The starting design was a helical minibinder of 65 residues, set against a putative lipoprotein from Clostridium baratii. All the structures and outcomes here were predicted by a model, and none came from an experiment.

Target sequence: MRKFLMVLSLALLFSFTGCSSDNAPIERNFITTNDLISTKDLNNLISDYLKEYVGSIAGDNAKVFESHKIIGTEVDDDTILAYITSAVDSYKAKNNKAYSSTGGEFTGIVYIQKDNEQYKVIKSDFPAESNACKALFPRKLLKELESISYDWLRKDVDNQAEEYFSKNNIIIVEN

Starting binder: PKFTEEDYKKAEKIIEKAIPNLTEETVRKIFRAMFSQADDPRLELALMLLRSKFIREIRRIKRRQ

Predicted structure:
């Protein structure tokens, strides 16, 4: 409970600057992660991280596919906190057949810092259970998180795998 | 003392044999106990991936009903 209260308190601190005027342009009084790293670069960094995260267990012969949504971002000192939900699956191909290997759902925080003029993921926090994942999120992001369809993310991953293997005349087994 | 990697491999084989008689709820309860013993982030990830494998198998069996 203390960790949830600390996260909630941090989110409230960031919210105070946005509540002073309904007519004030938020852009003028708010530093967004887009001022630090582009949305495209942030998505690529998260995608590469998720593929390596699962790939580290799946092994070098596995082809990893991912689909994610960035629910929101925050800046805490020198660290960008990217709140995400994702689906990640891997496949191993043999004799023109691809077999599902390992994968799962990953919801939580990706921590990003600038190191030698380059942004890098330094760690992630993806709890194993749904209520622990939700406890990591600022309250203002929970509605958006709950609106994301895991079925959509899973279908996106399945489509990526089908497209990749069909181009190489490889048939996915067990779907 | 915490469970070893070999203990987790033995648990995997037991769950594989039992999978036709398990529910998703029961698998999640089993893995919740395993997570409470895992101090290593890599082990936790491996267990999360293994849990996903078993839940997928349970769903596949249900679809063949």
């Amino acid at each position: 409970m203390r960790k949830f209260l600390m996260v909630l308190s941090l989110a409230l601190l960031f919210s105070f600057t946005g509540c002073s005027s309904d007519n004030a342009p938020i852009e003028r009084n708010f530093i967004t992660t887009n001022d630090l790293i582009s949305t495209k670069d942030l998505n690529n960094l998260i995608s590469d991280y998720l593929k390596e995260y699962v790939g580290s267990i799946a092994g070098d012969n596995a082809k990893v596919f991912e689909s994610h949504k960035i629910i929101g971002t925050e800046v805490d000192d020198d660290t960008i906190l990217a709140y995400i939900t994702s689906a990640v699956d891997s496949y191993k191909a043999k004799n023109n057949k691809a077999y599902s290997s390992t994968g799962g759902e990953f919801t939580g925080i990706v921590y990003i810092q600038k190191d030698n003029e380059q942004y890098k993921v330094i760690k992630s926090d993806f709890p194993a259970e749904s209520n622990a994942c939700k406890a990591l999120f600022p309250r203002k992001l929970l509605k958006e998180l709950e609106s994301i369809s895991y079925d959509w993310l899973r279908k996106d991953v399945d489509n990526q795998a089908e497209e990749y293997f069909s181009k190489n005349n490889i048939i996915i087994v067990e779907n | 003392p915490k469970f070893t990697e070999e203990d987790y491999k033995k648990a995997e084989k037991i769950i594989e044999k039992a999978i036709p008689n398990l529910t998703e709820e029961t698998v999640r309860k089993i893995f919740r106990a395993m997570f409470s013993q895992a101090d290593d982030p890599r082990l936790e990830l491996a267990l999360m991936l293994l849990r996903s494998k078993f839940i997928r198998e349970i769903r596949r069996i249900k679809r063949r009903q």

The binder made most of its contacts through its third helix. L45, A46, M48 and L49 covered a largely nonpolar patch formed by the target's Y53, I57, T102, G103, F106 and A128. Further along, R51 hydrogen-bonded to the backbone of target A128, while R56 and R64 formed salt bridges with target D89 and E174. From the second helix, F35 rested on target A128 and R32 paired with target E129.

Each variant was made from the best design so far, called the parent, and compared with it. Substitutions always refer to the binder.

## Variant 1: positions 32 and 52

R32->H with S52->I was predicted to bind far worse, and the model could not place the binder reliably. Histidine is shorter than arginine and mostly neutral, a poor replacement in the salt bridge to target E129. Isoleucine added bulk where S52 had only grazed target G103 and G104. Either change could have been responsible.

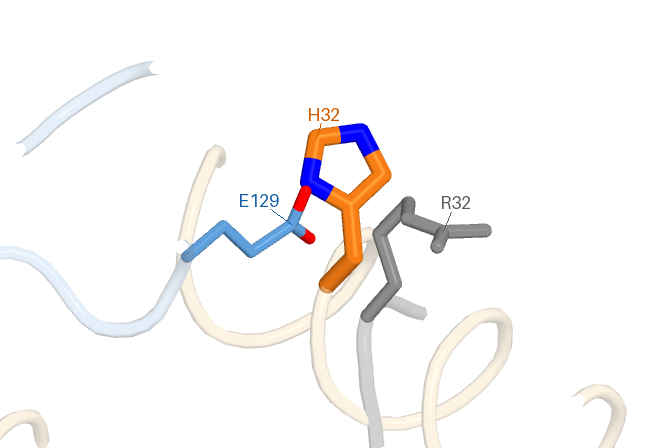
R32->H near target E129, overlaid on the parent's pose, with the old side chain gray, the new one orange and the target blue. In every panel, a dashed line is a polar contact in that particular model; the description keeps to bonds found in a majority of the models.

## Variant 2: position 49

L49->N came out far behind in the prediction, with no dependable binding position. The leucine had nestled against target I57, T102, G103 and F106. Asparagine is similar in size but polar, and burying its amide on this surface would probably cost hydrogen bonds to water.

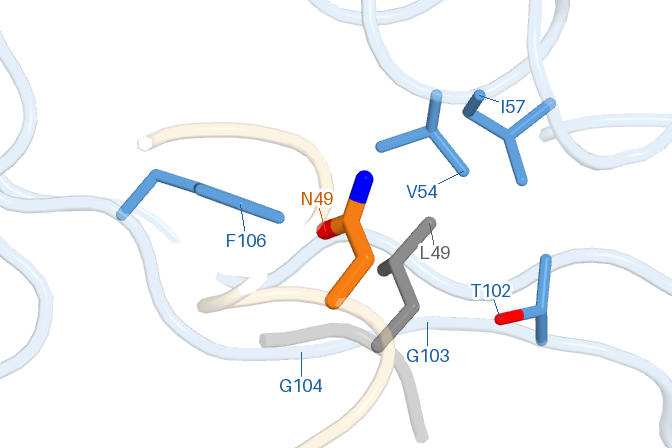
L49->N overlaid on the parent's pose, with target I57, T102, G103 and F106.

## Variant 3: positions 44 and 60

Together, E44->P and R60->T were predicted to impair binding severely, leaving the pose uncertain. E44 had just brushed target A128, and R60 had no lasting partner. Both lie in the third helix, which proline can disrupt and threonine supports poorly, so the damage may have been to the helix itself.

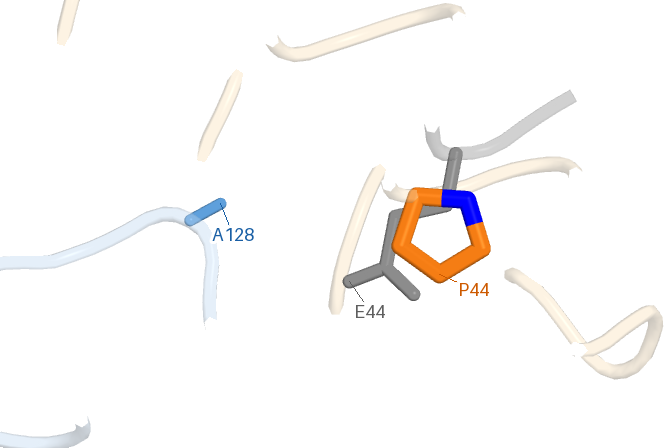
E44->P overlaid on the parent's pose, beside target A128.

## Variant 4: position 42

R42->I was predicted to weaken binding greatly, and no convincing complex emerged. The arginine had only skimmed target S56 and I57, too little contact to explain the result. This spot early in the third helix may prefer a flexible, charged side chain to a stiff, branched one.

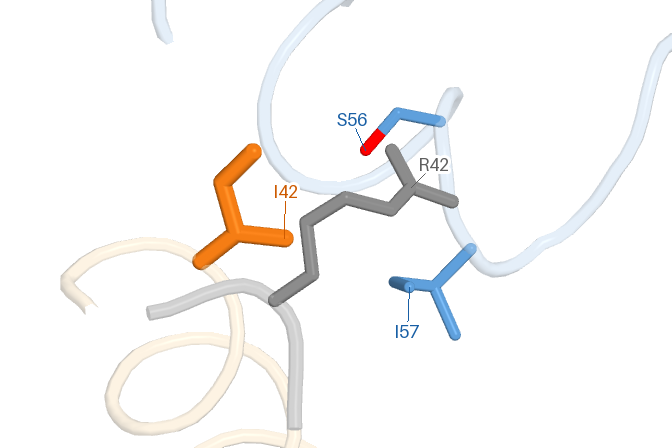
R42->I overlaid on the parent's pose, near target S56 and I57.

## Variant 5: positions 42 and 44

R42->K with E44->Y came out ahead in the prediction and became the parent. Two marginal contacts grew firmer. K42 lay against target I57, while Y44 settled on target A128 and hydrogen-bonded to its backbone. Lysine's long carbon chain and tyrosine's ring both offer nonpolar surface while keeping a polar tip. Since they arrived together, neither can take sole credit.

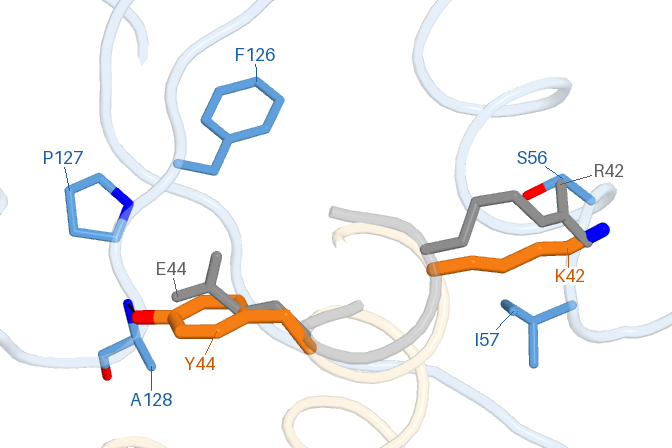
R42->K and E44->Y with target S56, I57, F126, P127 and A128.

## Variant 6: position 16

E16->Q was predicted to improve binding and was carried forward. It removed a negative charge from the first helix, but neither side chain held a contact with the target. The interface therefore offers no direct explanation.

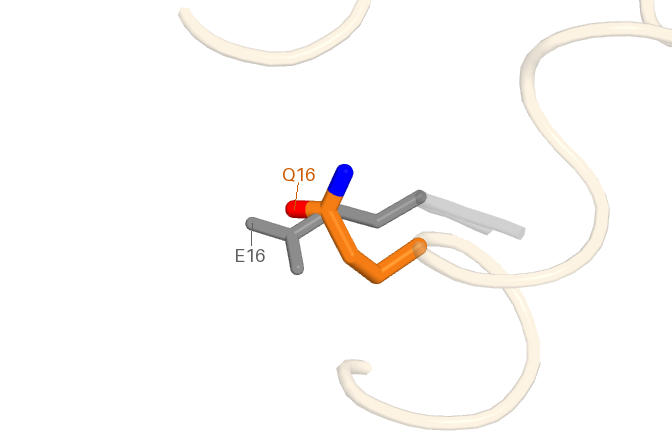
E16->Q, with no target residue close enough to draw.

## Variant 7: position 60

With R60->K, predicted binding was about the same, so the parent stayed. By now R60 rested against N175, the target's last residue. Lysine kept that contact and added a hydrogen bond to its backbone as the binder shifted. Either long, positive side chain seemed to serve.

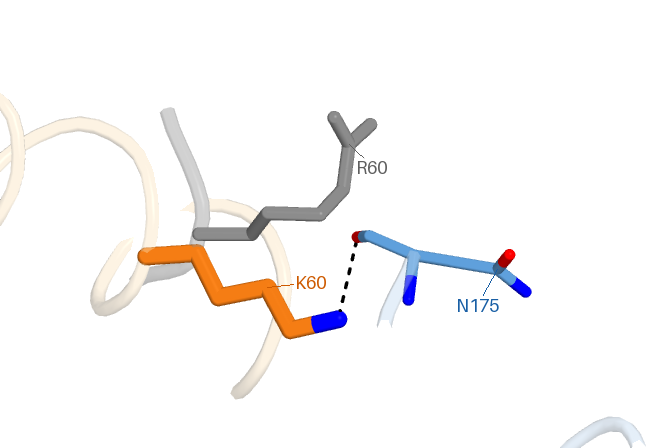
R60->K beside target N175.

## Variant 8: positions 44 and 52

The combination of Y44->M and S52->R was predicted to bind much worse and could not be docked with confidence. Y44 had covered target P127 and A128 and hydrogen-bonded to the A128 backbone, while S52 bonded to the backbone of target G103. Methionine lacks tyrosine's ring and hydroxyl, and arginine may be too large for serine's place. The two effects could not be separated.

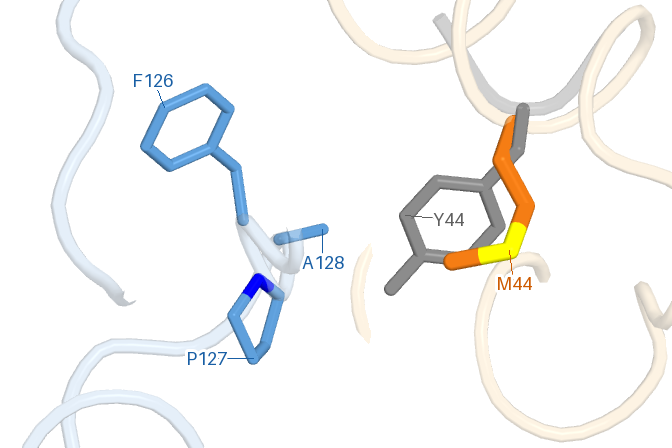
Y44->M overlaid on the parent's pose, with target F126, P127 and A128.

## Variant 9: position 36

S36->E left predicted binding essentially unchanged and was not kept. Neither residue engaged the target from this spot on the second helix, which may be why the added charge mattered so little.

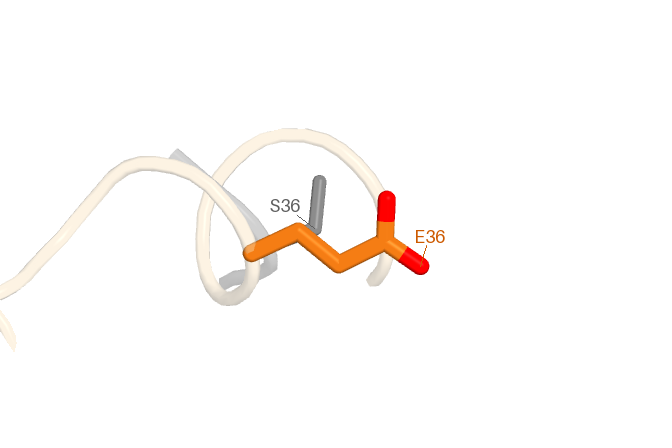
S36->E, with no target residue within drawing range.

## Variant 10: positions 48 and 63

Pairing M48->Y with R63->N was predicted to impair binding sharply, and the binder's placement became unreliable. M48 had fitted against target F106 and A128, where a rigid ring may not go as easily as a flexible chain. R63 had no regular partner, which makes position 48 the likelier cause, though that remains an inference.

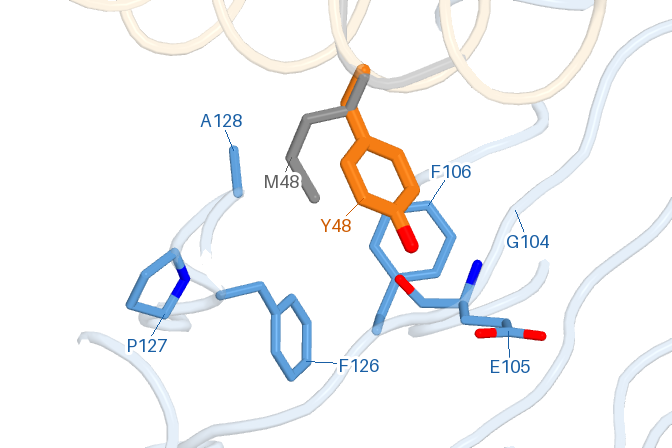
M48->Y overlaid on the parent's pose, with target E105, F106, P127 and A128.

## Variant 11: position 35

F35->L fell far behind in the prediction and gave no trustworthy pose. The phenylalanine had leaned on target A128 from the second helix. Leucine is also hydrophobic, so the ring's size and flat shape probably mattered, either against the target or within the binder.

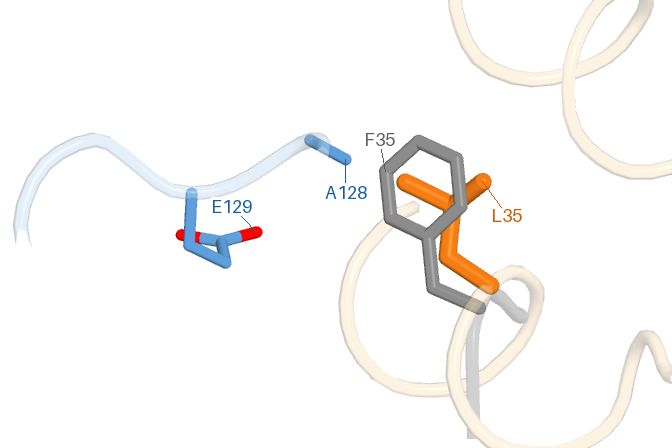
F35->L overlaid on the parent's pose, near target A128 and E129.

## Variant 12: position 45

L45->M was predicted to bind far worse. Leucine had touched target Y53, I57 and F106, whereas methionine kept the first two and lost F106. The branched leucine apparently spanned this patch better than a straight chain of similar bulk.

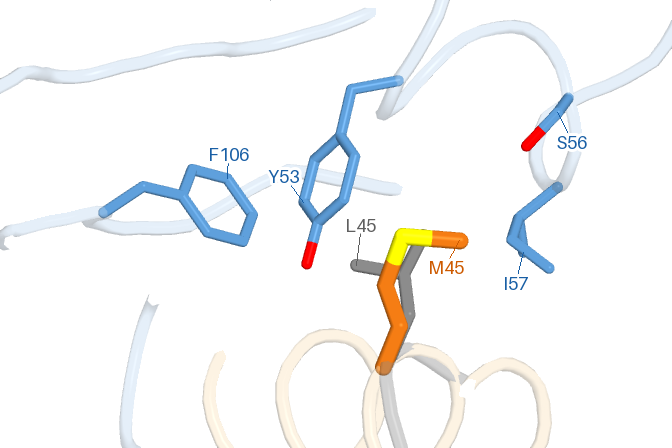
L45->M with target Y53, S56, I57 and F106.

## Variant 13: position 56

R56->N was predicted to weaken binding substantially, with no clear docking position. Arginine had formed a salt bridge with target D89, despite lying near the like charge of target R154. Short, neutral asparagine would ease that repulsion, but losing the bridge presumably cost more.

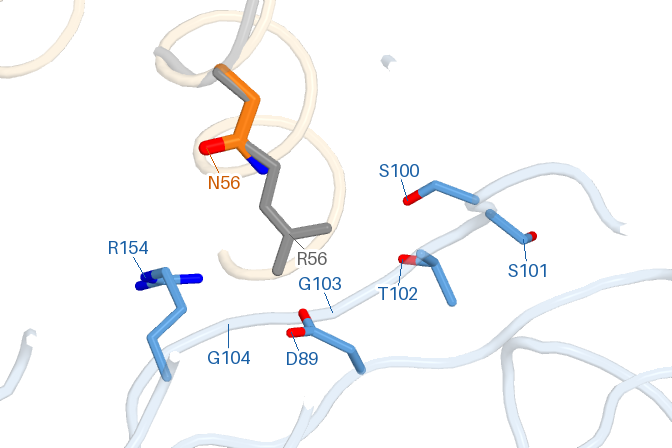
R56->N overlaid on the parent's pose, with target D89, S100, G103 and R154.

## Variant 14: position 46

A46->K was predicted to strengthen binding, and this variant became the parent. Both residues touched target I57, though the binder's pose shifted. Lysine may lay more carbon against the isoleucine while keeping its charge in water, but it gained no new partner that would account for the improvement.

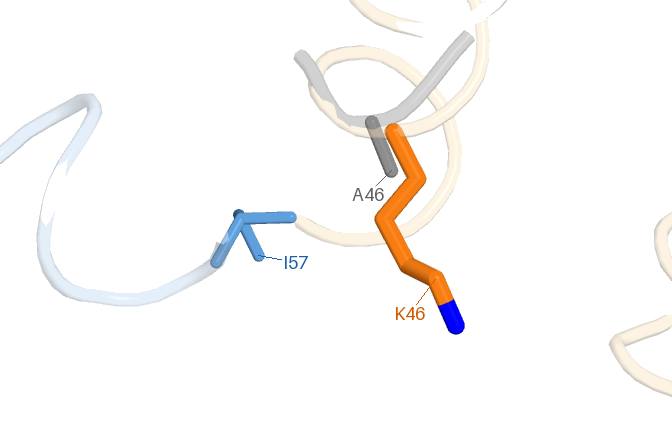
A46->K beside target I57, with the old binder overlaid on the new pose.

## Variant 15: positions 45 and 49

L45->T with L49->E came out far behind in the prediction, and the model found no settled complex. Between them, the leucines had covered target Y53, I57, T102, G103 and F106. A small polar residue and an acid are poor matches for that surface, consistent with the earlier single substitutions at both positions.

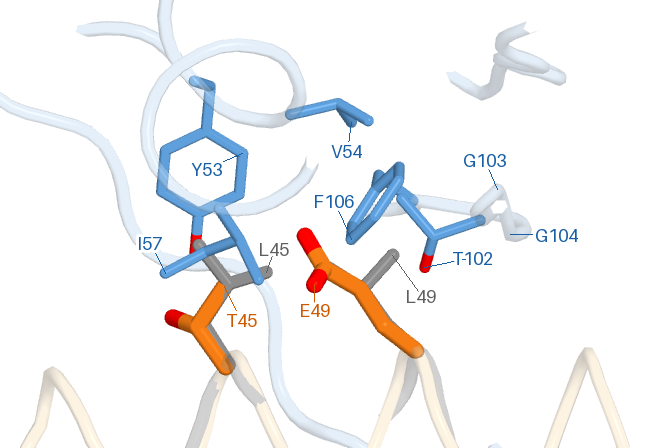
L45->T and L49->E overlaid on the parent's pose, with target Y53, I57, T102, G103 and F106.

## Variant 16: positions 51 and 64

Combining R51->F and R64->K was predicted to impair binding heavily and left the pose in doubt. R51 had lain against target A128, hydrogen-bonded to its backbone and formed a salt bridge with target E129. Phenylalanine can make neither polar interaction. R64 now bonded to the backbone of target N175, and lysine looks the milder change, although it was not tried alone.

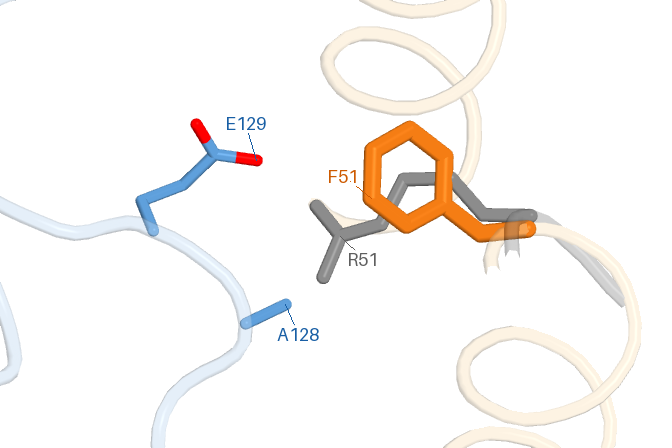
R51->F overlaid on the parent's pose, near target A128 and E129.

## Variant 17: position 56

R56->G was predicted to bind worse. With no side chain, the position lost its salt bridge to target D89 and its contact with target G103. The binder also shifted, and a salt bridge that its R63 had by then formed with target E174 disappeared. R56 may help hold this end of the helix in place.

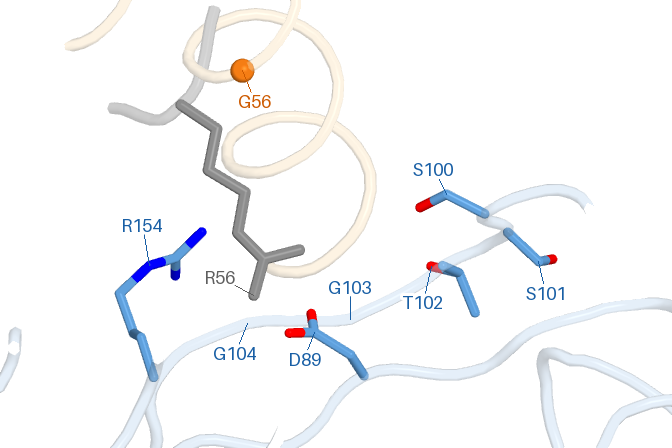
R56->G with target D89, S100, G103 and R154.

## Variant 18: positions 8 and 48

Y8->S with M48->R was predicted to weaken binding greatly. Position 8, in the first helix, had no consistent target contact before or after. R48 kept methionine's contacts with target F106 and A128 and added hydrogen bonds to the backbone of target E105, F126 and P127, but the bridge from binder R63 to target E174 was lost. The new bonds may not have repaid the cost of burying a charge, or removing Y8 may have loosened the binder's fold.

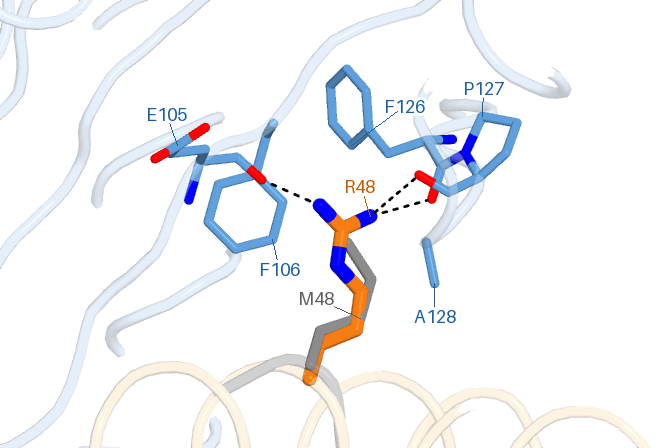
M48->R with target E105, F106, F126, P127 and A128.

## Variant 19: position 56

R56->E came out far behind in the prediction, with no credible pose. Arginine had paired with target D89 and rested on target G103, and glutamate would probably repel that aspartate. Like asparagine and glycine, it lacked the long reach and positive charge this site seems to need.

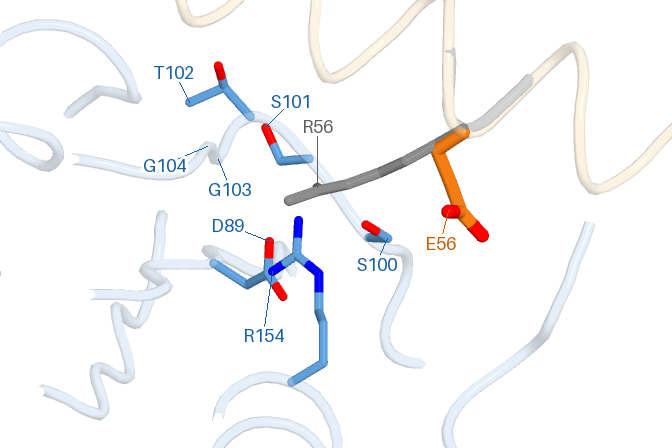
R56->E overlaid on the parent's pose, with target D89, S100, G103 and R154.

## The final design

The best design was variant 14, carrying E16->Q, R42->K, E44->Y and A46->K. It was predicted to bind far better than the starting design, with a confidently modelled interface.

Final binder: PKFTEEDYKKAEKIIQKAIPNLTEETVRKIFRAMFSQADDPKLYLKLMLLRSKFIREIRRIKRRQ

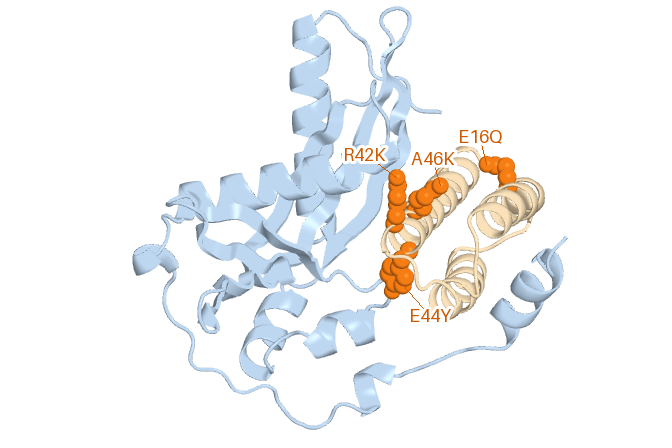
The final complex, with the target pale blue, the binder pale orange and the side chains that differ from the start as orange spheres.

In this model, binder K10, A11, I14, I30 and A33 also met the target's N-terminal helix at F4, L8 and A11. No variant tested those positions.

## What this target wants

The predictions favor a closely fitted hydrophobic center, with binder L45, M48 and L49 against the target's Y53, I57, F106 and A128, and F35 alongside. Leucines at 45 and 49 and phenylalanine at 35 have the clearest support, since single substitutions at each were predicted to be very costly.

At the rim, they favor long side chains with polar tips: lysines at binder positions 42 and 46 over target I57, and tyrosine at 44 on target A128. The target's acidic residues call for arginine, most clearly binder R56 facing D89, with less direct evidence for R32 and R51 at E129 and R63 at E174.

The predictions argue against polar or charged residues in the center, even conservative swaps at 35 or 45, isoleucine at 42 and loss of the arginine at 56. Bulk at 52 and proline in the third helix also look risky, although both were tried only alongside other substitutions.